How does a small protein hold on to a surface where greasy and aromatic side chains lie among charged ones? It has to cover the first kind without stranding the second away from water. That is the problem posed by this site on an Fn3-like domain-containing protein from Flavobacteriaceae, and the binder facing it is a 72-residue minibinder. All structures and binding outcomes here come from computation, not from experiment.

The target: MKVSKSVSSRGMSKLFFTSVLMTFLVCMFSLQSFAQNCNSKMVVSHDRDLQSAIVSQPAKFQMELTNNSATTQTYTMEYVNSAKTFTYEGKAPSRLSANNNLNTTISYNGSVVNSISVPPHSTVSFHAIVSIPEGTPINKWGVIELKAKNSKCSEGTLSSLLKVLSRDPSEN

The starting binder: MRIIDVDIFRKSRRVTVYFKDGEKIYARVIKASKENLEKLAKLLKENNYEDVDFFPFSPNSEIFQKLLSLLE

Each design is compared with the parent, the best binder up to that point.

The first swap, V52N, replaces a binder loop valine that grazes the target's R48. It is predicted to be tolerated, with no real gain, so the parent stays. The asparagine only brushes the target's Q62 and H127, suggesting that neither side chain contributes much.

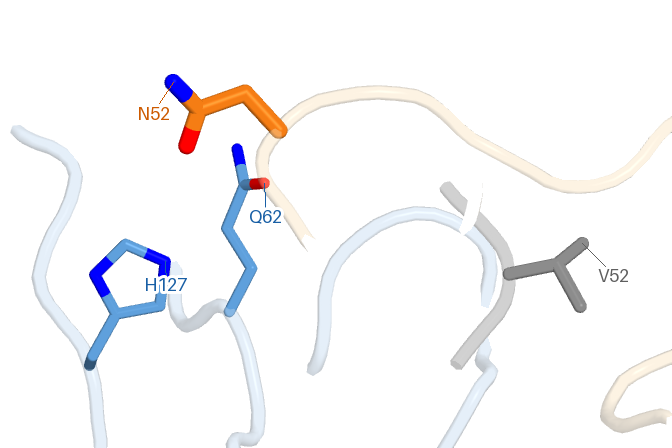
V52N near the target's Q62 and H127, with the old binder laid onto the new pose, the old side chain gray, the new one orange and target residues blue. Dashes in these pictures mark polar contacts in a single prediction; the text counts only contacts that most of the models share.

Next come F9S and F57D. In the binder's first strand, F9 rests against the target's R167 and E171, while F57, in a loop, skims the target's Q57. The pair is predicted to be severely damaging, and no reliable pose emerges. Losing nonpolar bulk at position 9 may matter, but the swaps cannot be separated.

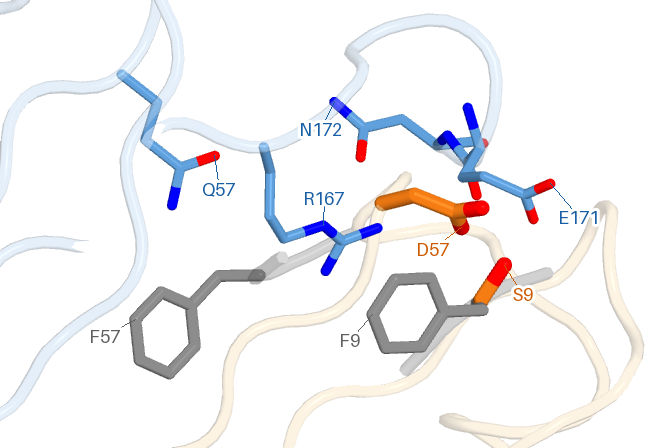
F9S and F57D laid onto the parent's pose, with the target's Q57, R167, E171 and N172.

R2K changes a first-strand arginine at the fringe of the target's H46 and D47, and Y18F changes a second-strand tyrosine lying against the target's L50, Y88 and W141. This design comes out ahead in the prediction and becomes the parent. K2 forms a salt bridge with D47, and F18 adds the target's L165 to its neighbors. Shedding a hydroxyl plausibly suits that greasy patch, though either swap could be responsible.

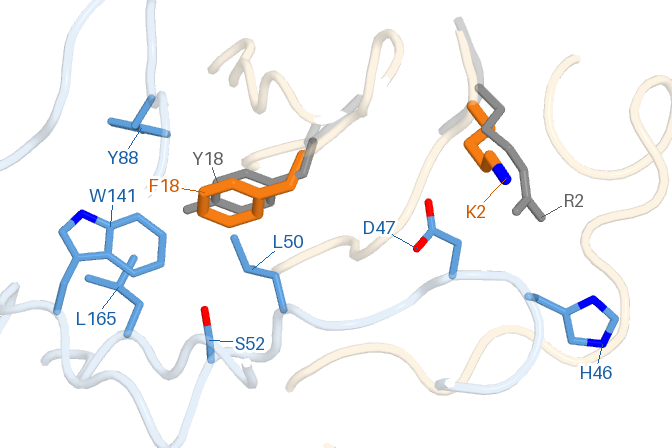
Y18F and R2K among the target's H46, D47, L50, Y88, W141 and L165.

F9L alone replaces the ring now touching the target's R167, E171 and N172. The swap is predicted to be advantageous and is kept. Leucine still meets R167 and E171, while the binder's D7 settles against R167 and its I8 backbone hydrogen-bonds to N172. A smaller hydrophobe may let this strand seat better.

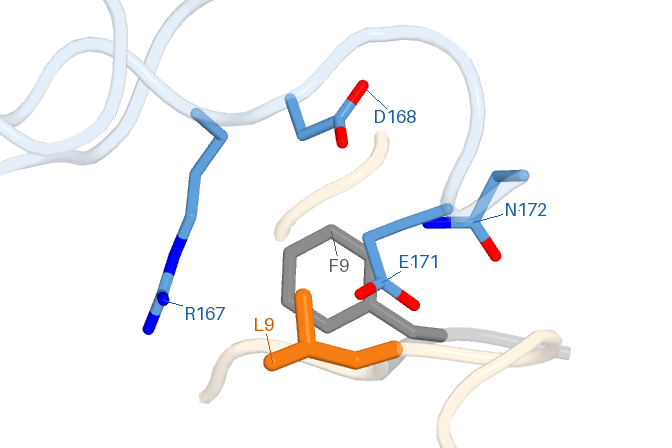
F9L beside the target's R167, E171 and N172.

L9P, K20V and V52F arrive together. L9 lies on the target's R167 and E171, second-strand K20 forms salt bridges with the target's D47 and D49, and V52 leans on its R48. The prediction puts this design far behind, without a trustworthy pose. Proline can disrupt a strand and valine cannot pair with acids, so there are several suspects.

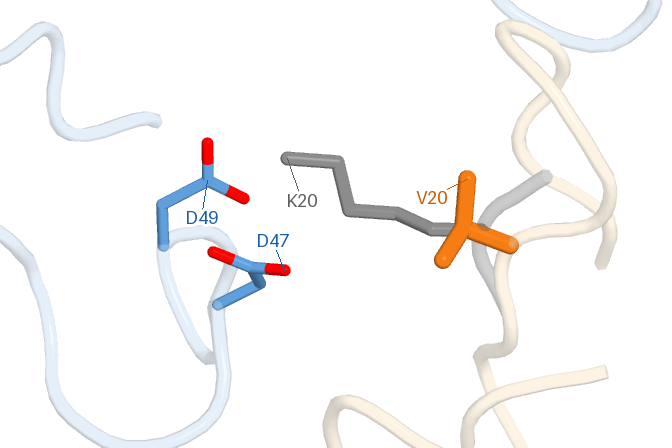
K20V with the target's D47 and D49.

Another design installs asparagines through D5N, D53N and S58N. First-strand D5 touches the target's L50, loop residue D53 hydrogen-bonds to its Q51, and S58 has no lasting partner. The trio comes out ahead in the prediction and is carried forward. The asparagines make only glancing contact, although the binder's F57 backbone gains a hydrogen bond to the target's Q57. Removing negative charge might help, but the contacts offer no clear explanation.

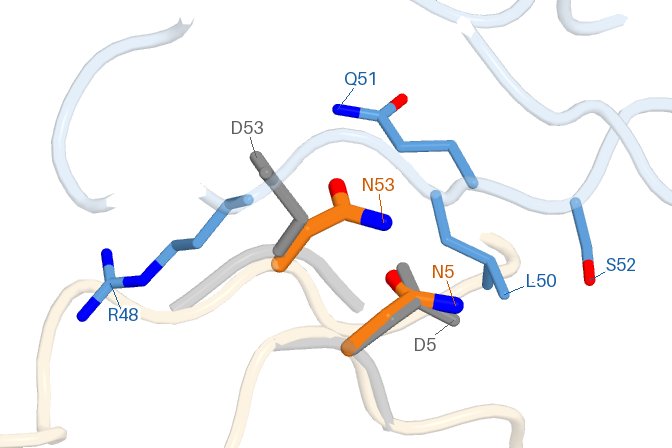
D5N and D53N near the target's R48, L50, Q51 and S52.

Y26W enlarges a third-strand residue resting on the target's E89, while F55T shrinks a loop residue spread over the target's S52, A53, I54 and R167. The combination is predicted to be tolerated, and the parent is unchanged. W26 stays on E89, but T55 reaches only S52. The binder's P56 now touches the target's I54, which may make up part of the loss.

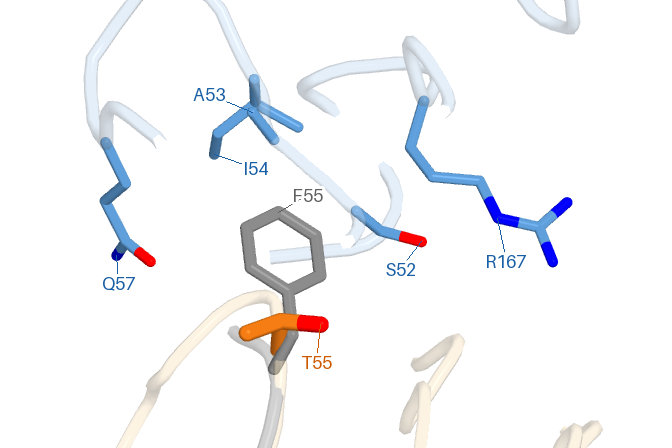
F55T against the target's S52, A53, I54, Q57 and R167.

I25K puts a charge in the third strand, where isoleucine nestles against the target's L50, F86 and Y88 and pairs its backbone with the target's T87 and E89. The swap is predicted to be damaging. Lysine finds salt bridges with the target's D47 and D49 but gives up L50, F86 and the T87 pairing, and the binder's K20 loses D49. Exposed ion pairs seem a poor trade for hydrophobic packing and strand pairing.

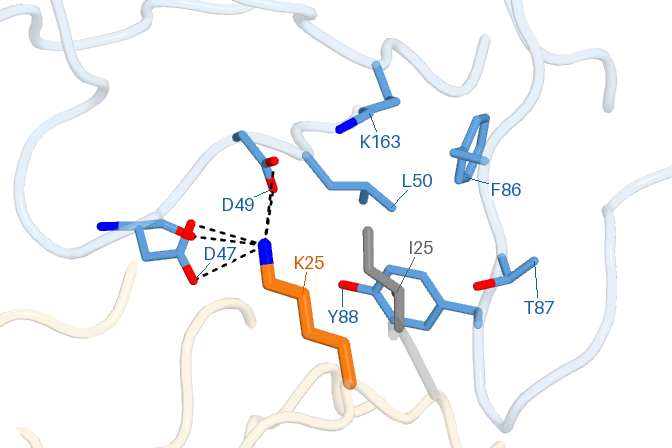
I25K among the target's D47, D49, L50, F86, T87, Y88 and K163.

Y49A trims a binder loop tyrosine that hardly reaches the target's R48. In the prediction it comes out ahead, giving a new parent. Alanine is just as distant a neighbor, and the binder's F18 loses touch with the target's W141, so the contacts do not account for the gain.

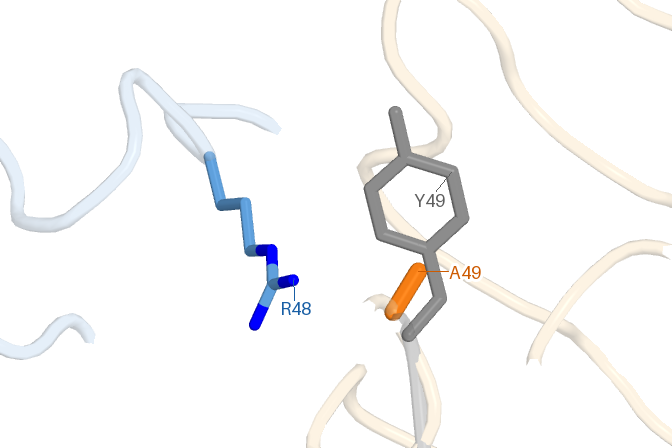
Y49A near the target's R48.

F18A and F55V each remove a ring, the first from the target's L50 and Y88, the second from its S52, A53, I54, Q57 and R167. This design falls far behind in the prediction. A18 scarcely reaches L50, and V55 keeps only S52. Uncovering both patches at once probably costs too much nonpolar contact.

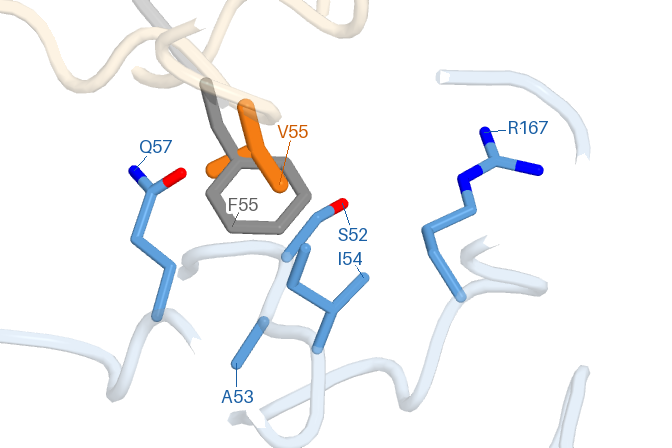
F55V with the target's S52, A53, I54, Q57 and R167.

R10Q, N53D and F57D all alter binder loops. R10 hydrogen-bonds to the target's E171 and N172, N53 touches its Q51, and the F57 backbone bonds to its Q57. Together the swaps are predicted to be damaging. Q10 keeps backbone pairing with E171 but loses the bond to N172, D53 gains a salt bridge with the target's R48, and D57 retains its backbone bond. Each swap makes the binder more negative, which may be unwelcome at a site bearing several acids.

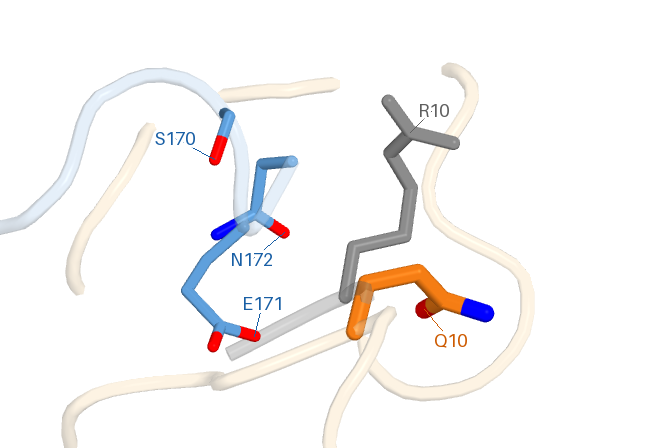
R10Q beside the target's S170, E171 and N172.

F18I, A27M and N58L follow. F18 covers the target's L50 and Y88, third-strand A27 touches Y88 and bonds through its backbone to the target's E89, and N58 hydrogen-bonds to its N172. The predicted damage is large. I18 shifts to the target's W141, M27 keeps Y88 but loses the E89 bond, and L58 has no regular partner. Hydrophobicity without the matching shape seems insufficient.

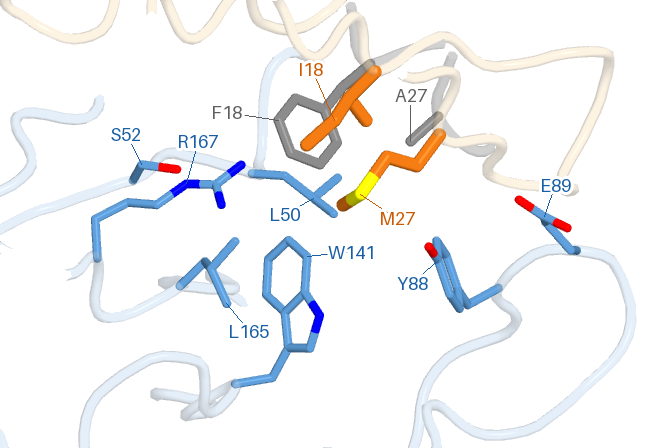
F18I and A27M among the target's L50, Y88, E89 and W141.

K11H, I25L and F55K span the interface. Loop residue K11 contacts the target's S170 and E171, I25 sits against its L50, F86, Y88 and K163, and F55 covers the patch around its I54. The design comes out far behind in the prediction. H11 keeps only packing against E171, L25 loses K163 and the backbone pairing with the target's T87, and K55 touches only the target's S52. The losses may simply add up.

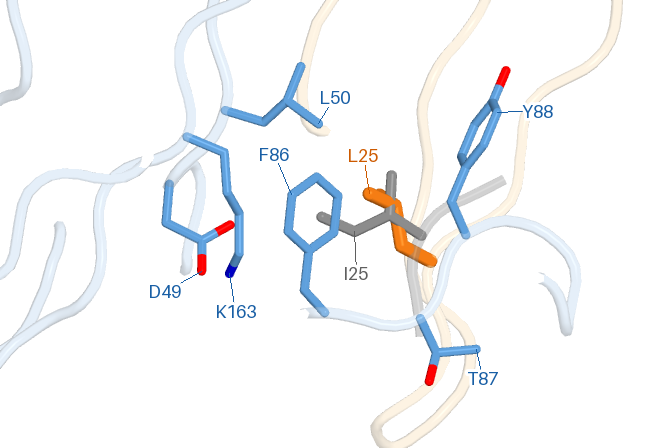
I25L among the target's L50, F86, T87, Y88 and K163.

L9F restores the ring where leucine meets the target's R167 and E171. With it come A27S, beside the target's Y88 and E89, and D51S, which removes a loop salt bridge to its R48. The set is predicted to be damaging. F9 keeps the same partners, S27 adds hydrogen bonds to Y88 and E89, and S51 hydrogen-bonds to R48. These apparently fail to offset the lost ion pair and the reversal of F9L.

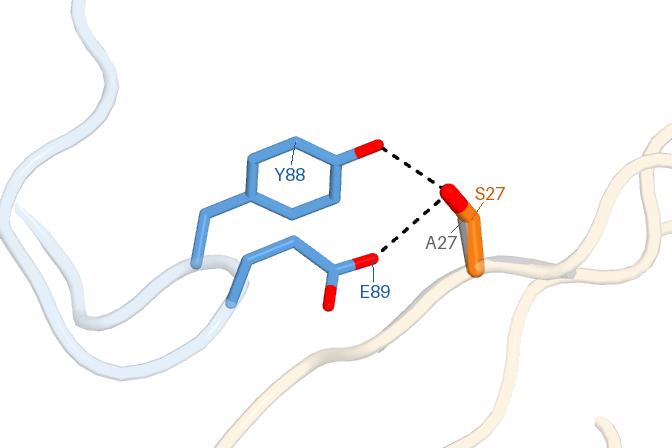
A27S next to the target's Y88 and E89.

D51E lengthens the acid that holds the target's R48 through a salt bridge and a backbone hydrogen bond. Although the charge is the same, the design comes out behind in the prediction. Glutamate only grazes R48 and makes neither bond, suggesting that this spot depends on aspartate's shorter reach.

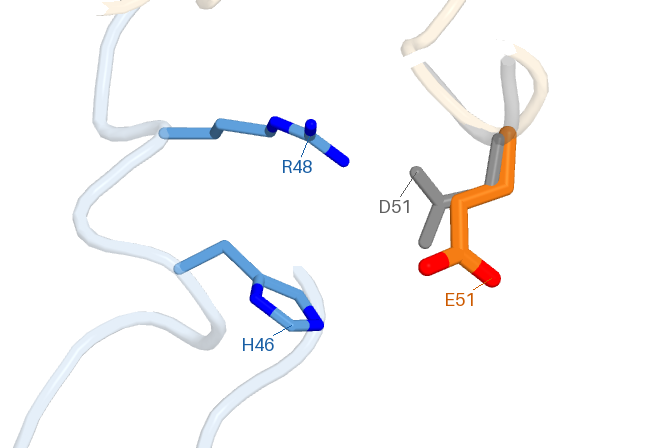
D51E near the target's H46 and R48.

R28K alters a third-strand residue with no stable target contact, and F55I replaces the ring spanning the target's S52, A53, I54, Q57 and R167. The pair is predicted to be damaging. K28 is equally unengaged, while I55 retains only S52. Lost coverage is a plausible cause, though threonine lost similar contacts and was tolerated alongside Y26W.

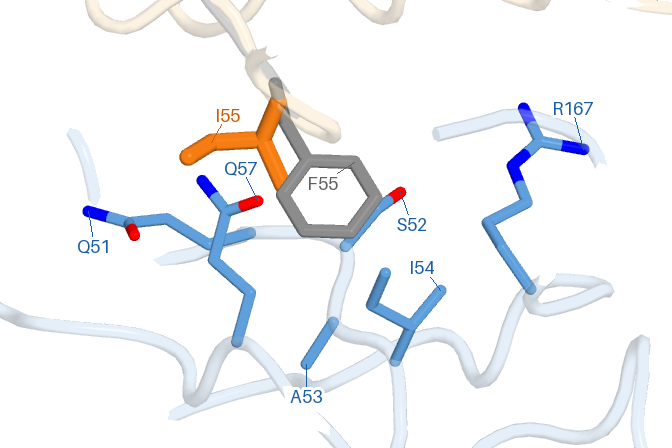
F55I with the target's S52, A53, I54, Q57 and R167.

The best design overall is the parent that emerged from Y49A, carrying R2K, D5N, F9L, Y18F, Y49A, D53N and S58N. It comes out far ahead of the start in the prediction, with a confidently modelled interface.

Its sequence: MKIINVDILRKSRRVTVFFKDGEKIYARVIKASKENLEKLAKLLKENNAEDVNFFPFNPNSEIFQKLLSLLE

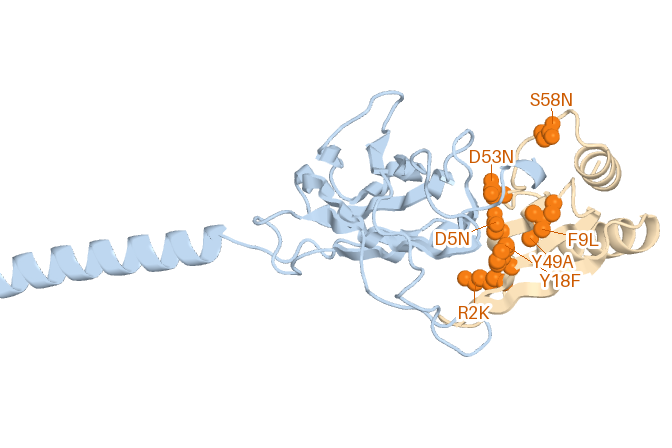
The final complex, with the target pale blue, the binder pale orange and side chains that differ from the start as orange spheres.

What does this target want? The predictions favor a hydrophobic center, with binder F18 and I25 covering the target's L50 and Y88, and the third strand pairing with the target's T87 and E89. They prefer leucine to phenylalanine at binder position 9, beside the target's R167 and E171, and alanine to tyrosine at 49. Phenylalanine gives the broadest coverage at 55, though it is not shown to be indispensable.

Around that center, the favored design pairs binder D51 with the target's R48, D7 with its R167, and K20 with its D47 and D49, while the loop at binder positions 10 to 12 hydrogen-bonds to the target's E171. The predictions argue against lysine at 25, glutamate at 51 and, less directly, losing the ring at 18 or adding negative charge to the loops. New polar contacts are not expected to pay if they come at the expense of packing and backbone pairing.